# Substitutions in a minibinder against an IreB family regulatory phosphoprotein

The target was an IreB family regulatory phosphoprotein.

Target sequence: MDNSTITFSLDEVREADMKRILLTVYDALKEKGYNPISQLVGYLLSEDPTYITTHNNARSLIRRIDRDELLKAMVRSYLGE

Starting binder: QSEIIKEIIDAVVDTIEDVAEKEGIDPDEAEEIIQYFKEELSGPSSRKEALRTFLSAAADLAKESPNKAIYRLILAALATFALLDYLEKDEDQ

All structures and binding effects here were computed rather than measured, and they may be mistaken.

## 1. L78I

The first variant put L78I into helix 4 of the binder. The starting design could not be docked reliably, so L78 had no known partners. It would seem from the prediction that L78I left affinity where it was. Rearranging this hydrophobic side chain still gave no clear binding mode, and the starting design remained the template, meaning the best design so far.

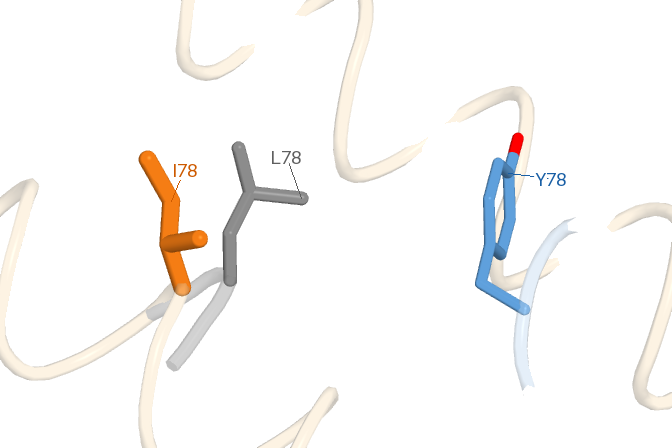
L78I near target Y78, with the old side chain in gray, the new one in orange and target residues in blue. Each close-up shows one of several predicted models, with close polar atoms joined by dashes; only those that persist from model to model count as bonds in the text.

## 2. A82L

A82, also in helix 4, likewise had no contacts that could be assigned. The predicted effect of A82L was improved target engagement. The complex now had a defined arrangement, with L82 against target M74 and Y78. Leucine probably reached a hydrophobic surface that alanine was too short to cover. This variant became the template.

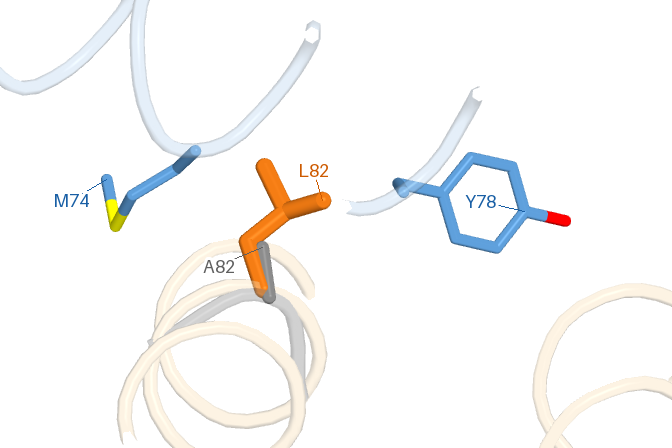
A82L with target M74 and Y78.

## 3. L87D

Farther along helix 4, L87 rested on target L22 and L23. L87D probably impaired binding, according to the model. The variant could no longer be placed reliably, plausibly because a carboxylate beside leucines gives up water without finding a polar partner. L87 stayed.

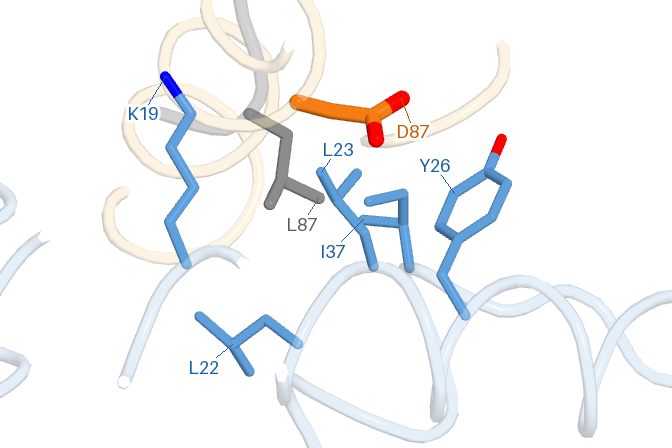
L87D laid onto the earlier design's pose, with target K19, L22, L23, Y26 and I37.

## 4. T80L

T80 in helix 4 only grazed target I37 and V41. Compared with the template, T80L produced much looser predicted binding, and the defined binding mode disappeared. Although those neighbors are hydrophobic, there may have been no room for a longer side chain. The substitution was dropped.

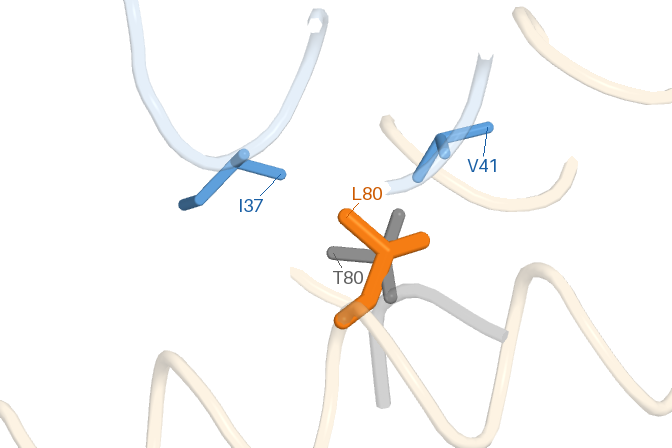
T80L with target I37 and V41.

## 5. T15W

In helix 1, T15 lay against target S38 and V41. The T15W variant was built from the template and was predicted to be the weaker binder.

The tryptophan covered target V41, G42 and L45, and binder E7 gained a hydrogen bond to target Y26. However, binder D18 lost its hydrogen bond to target S38, K22 left target Y51, and R72 lost its bond to the target L45 backbone. The bulky ring probably shifted the binder off its existing contacts. T15 was retained.

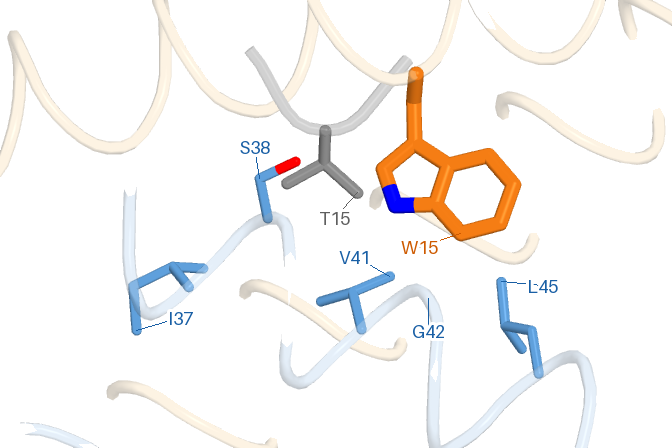
T15W with target I37, S38, V41, G42 and L45.

## 6. E17R

E17 in helix 1 had no persistent contact with the target. It would seem that E17R left predicted affinity higher. The arginine found no regular partner either, so the contacts did not explain the gain, though reversing a charge on this acidic helix might have acted indirectly. E17R was carried forward.

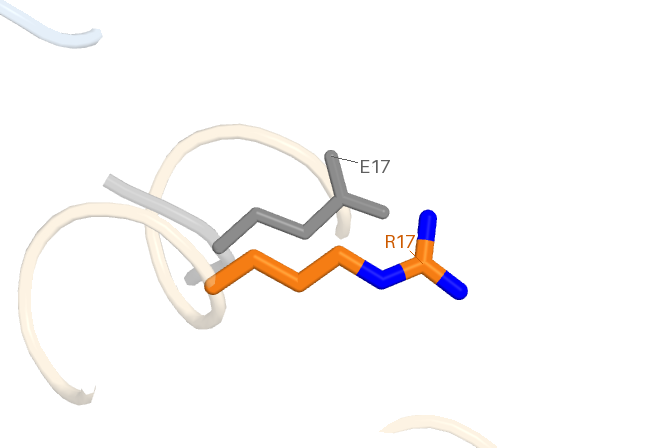
E17R, with no target residue close enough to be drawn.

## 7. D14T

D14 in helix 1 hydrogen-bonded to N35, in a target loop. With D14T, modelled target engagement was comparable to the template's. Threonine packed against N35 instead, suggesting that either kind of contact could serve here. The template kept D14.

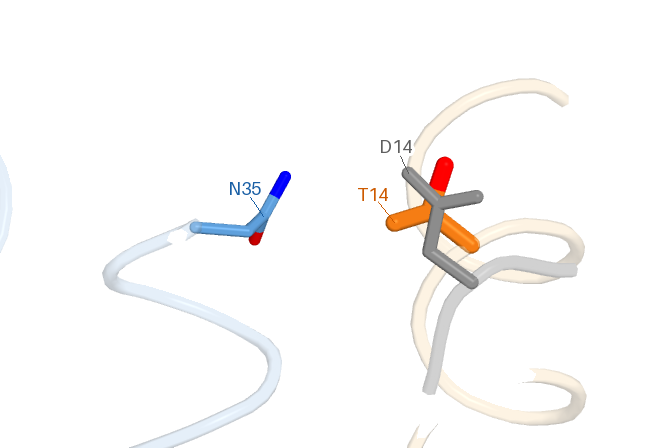
D14T with target N35.

## 8. K48H and R72I

K48 in helix 3 brushed target Y78, while R72 in helix 4 hydrogen-bonded to the backbone of target L45. Together, K48H and R72I probably made no difference to predicted binding.

H48 settled against Y78, I72 kept only a glancing contact with L45, and binder E23 gained a hydrogen bond to target Y51. Gains and losses may have cancelled, but the substitutions were not tested separately. Neither was kept.

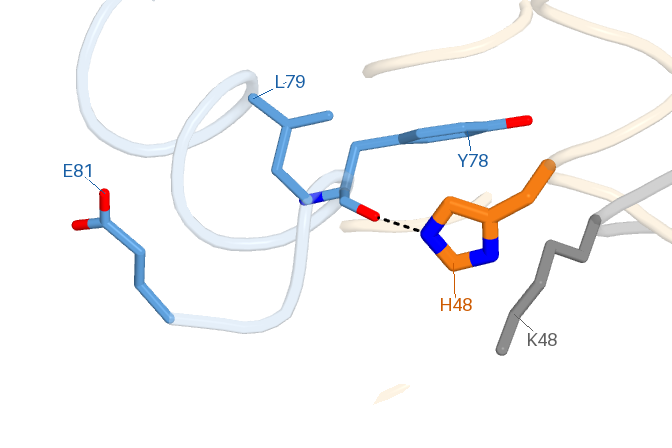
K48H with target Y78, L79 and E81.

## 9. D18L

D18 in helix 1 formed a hydrogen bond to target S38. Compared with the template, D18L produced tighter computed binding.

Leucine packed against target S38, Q39 and Y51, and binder T15 now hydrogen-bonded to S38 through both its backbone and its side chain. The likely advantage was that leucine covered more surface, including an aromatic ring, while S38 still had a polar partner. This became the template.

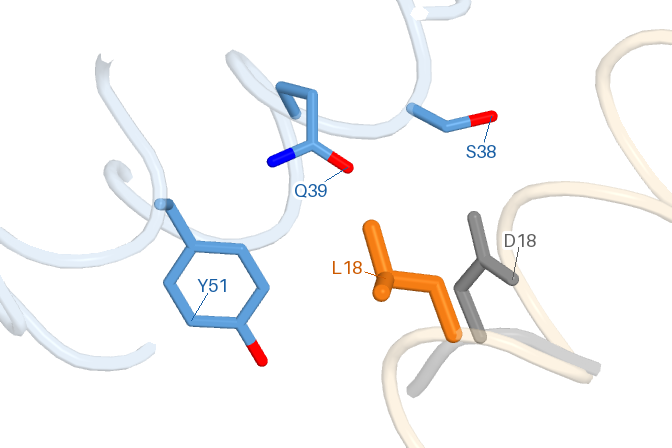
D18L with target S38, Q39 and Y51.

## 10. K22R and A79G

K22 in helix 1 hydrogen-bonded to target T50 and lay on Y51, and A79 in helix 4 packed against target V41. The variant with K22R and A79G was predicted to bind more strongly than the template.

R22 preserved the lysine's contacts and added a salt bridge to target D48. G79 hardly reached V41, and binder D90 lost its packing on target K19. Arginine's broad guanidinium group can serve several partners, which offered a plausible explanation, but neither substitution was isolated. Both were carried forward.

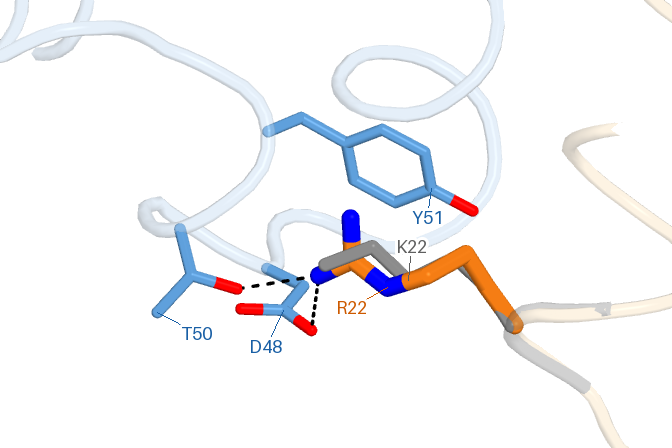
K22R with target D48, T50 and Y51.

## 11. R22Y and Y86R

This variant combined R22Y with Y86R. R22 engaged target D48, T50 and Y51. Y86, in helix 4, nestled among target K19, L22, L70, A73, M74 and S77, with a backbone hydrogen bond to K19. It would seem that the pair left predicted affinity far lower.

No reliable docking remained. Tyrosine could not replace the salt bridge, and arginine brought charge into a largely hydrophobic pocket, so either or both could have been responsible. The template was unchanged.

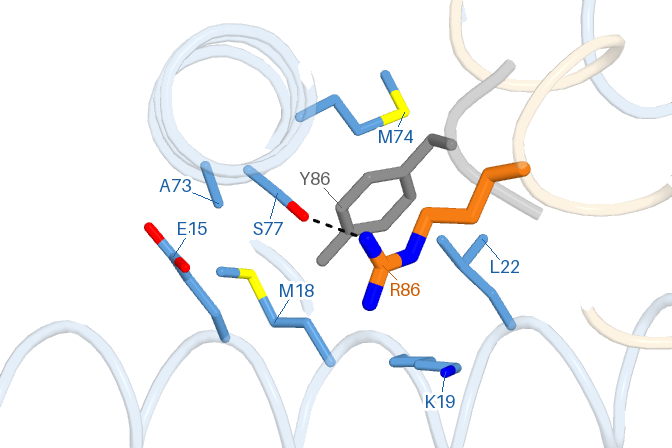
Y86R with target E15, M18, K19, L22, A73, M74 and S77.

## 12. L87W

In this template, L87 packed against target L23. The predicted effect of L87W was greatly reduced target engagement.

Tryptophan reached target L22, L23 and Y26, but binder Y86 lost its packing on L22 and its backbone bond to target K19. Binder T15 also lost its backbone bond to target S38. The ring probably crowded its neighbor and disturbed the wider fit. Together with L87D, this suggested a need for a medium-sized hydrophobic residue, and L87 stayed.

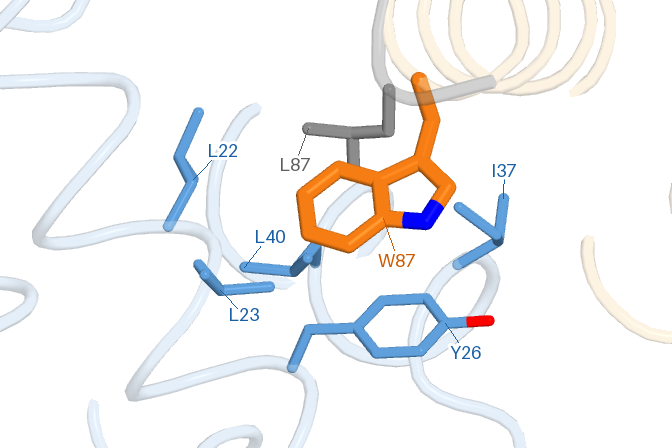
L87W with target L22, L23, Y26, I37 and L40.

## 13. A11N and D85N

A11 in helix 1 made only marginal contact with target S38, and D85 in helix 4 leaned on target Y78. The model indicated that A11N and D85N together probably improved binding.

N11 hydrogen-bonded to target N35 and packed on I37. N85 stayed against Y78 and added a hydrogen bond to target S77. Neutral amides can both donate and accept hydrogen bonds, which may have suited these uncharged polar partners, though their separate contributions were unknown. Both entered the template.

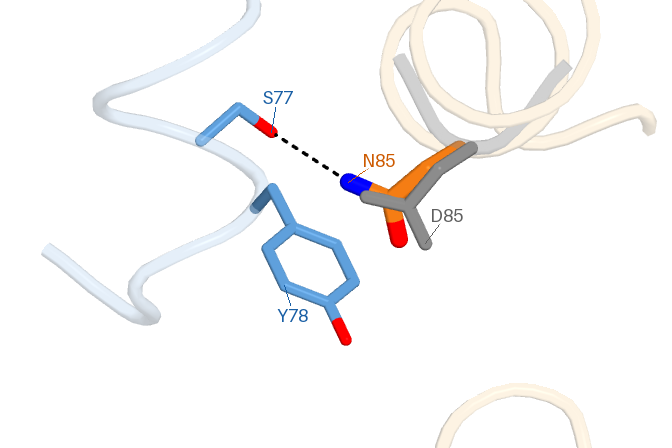
D85N with target S77 and Y78.

## 14. Y86F

Y86 now touched target E15, K19, L22, L70, A73, M74 and S77, and had its backbone bond to K19. Compared with the template, Y86F produced roughly equivalent predicted binding.

Phenylalanine kept all of these contacts except S77, while binder L87 lost its packing on target Y26. The ring therefore seemed to matter more than the hydroxyl. Y86 was retained.

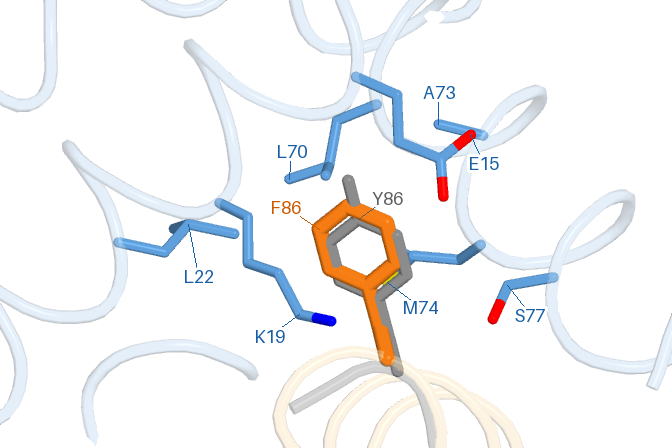
Y86F with target E15, K19, L22, L70, A73, M74 and S77.

## 15. L87D

L87D was tried again, this time with L87 resting on target Y26. Built from the current template, the variant was predicted to be by far the weaker binder.

Aspartate made no lasting target contact, and binder Y86 lost its backbone bond to target K19, as it had with L87W. Leucine may have both covered the hydrophobic patch and helped seat its neighbor. The substitution was again discarded.

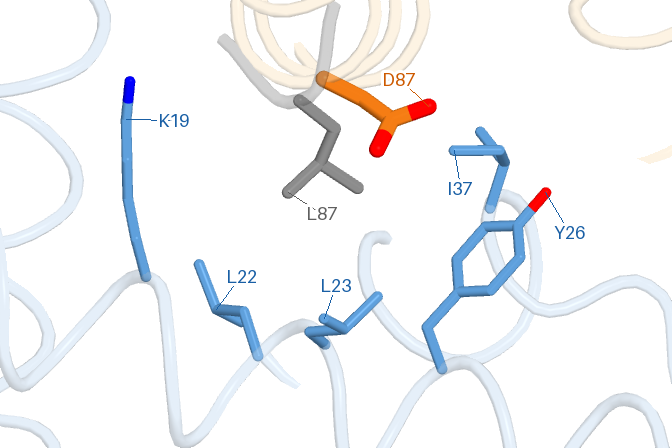
L87D with target K19, L22, L23, Y26 and I37.

## 16. L82M and Y86I

L82 packed against target M74 and Y78, and Y86 filled the pocket between the target helices carrying L22 and M74. It would seem that L82M and Y86I together left predicted affinity much lower.

M82 touched only M74, and I86 only target A73. Binder L83 also lost M74, although T80 gained packing on target I37. Given that phenylalanine had been tolerated, losing the aromatic ring was a likely cause, but L82M could have contributed. Neither was kept.

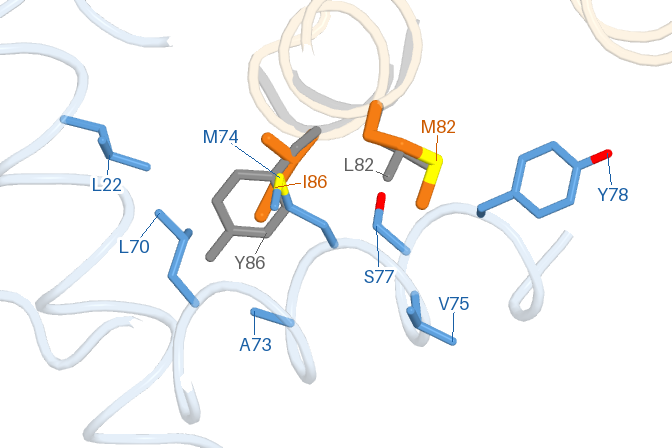
Y86I and L82M with target L22, L70, A73, M74, V75, S77 and Y78.

## The best design and what the target wants

The best design was variant 13, carrying A11N, E17R, D18L, K22R, A79G, A82L and D85N. It had a confidently modelled interface and was predicted to bind far better than the starting design.

Final binder: QSEIIKEIIDNVVDTIRLVAEREGIDPDEAEEIIQYFKEELSGPSSRKEALRTFLSAAADLAKESPNKAIYRLILAALGTFLLLNYLEKDEDQ

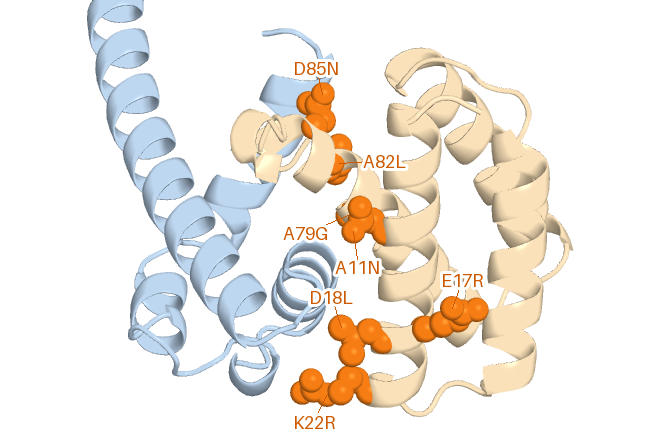
The whole final complex, with the target in pale blue, the binder in pale orange and side chains that differ from the start as orange spheres.

On binder helix 4, the predictions favored leucine at 82 against target M74 and Y78, tyrosine or phenylalanine at 86 in the pocket around target L22, L70 and M74, and leucine at 87 beside target Y26. Binder L83 and L84 extended this hydrophobic face to target I37, while V19, R72 and L75 covered target L45 and L51 met target Y78.

On helix 1, they favored a compact threonine at 15 bonding to target S38, and leucine at 18 against target Q39 and Y51. Position 14 accepted aspartate or threonine. Arginine at 22 beside target D48, and asparagines at 11 and 85 beside target N35 and S77, were also favored, though each arrived as part of a pair. So did G79, while R17 helped without a steady contact.

The predictions argued against extra bulk at binder positions 15, 80 and 87, against a negative charge at 87 and, from paired substitutions only, against giving up the ring at 86. Covering more of the target locally did not pay when it cost established contacts elsewhere.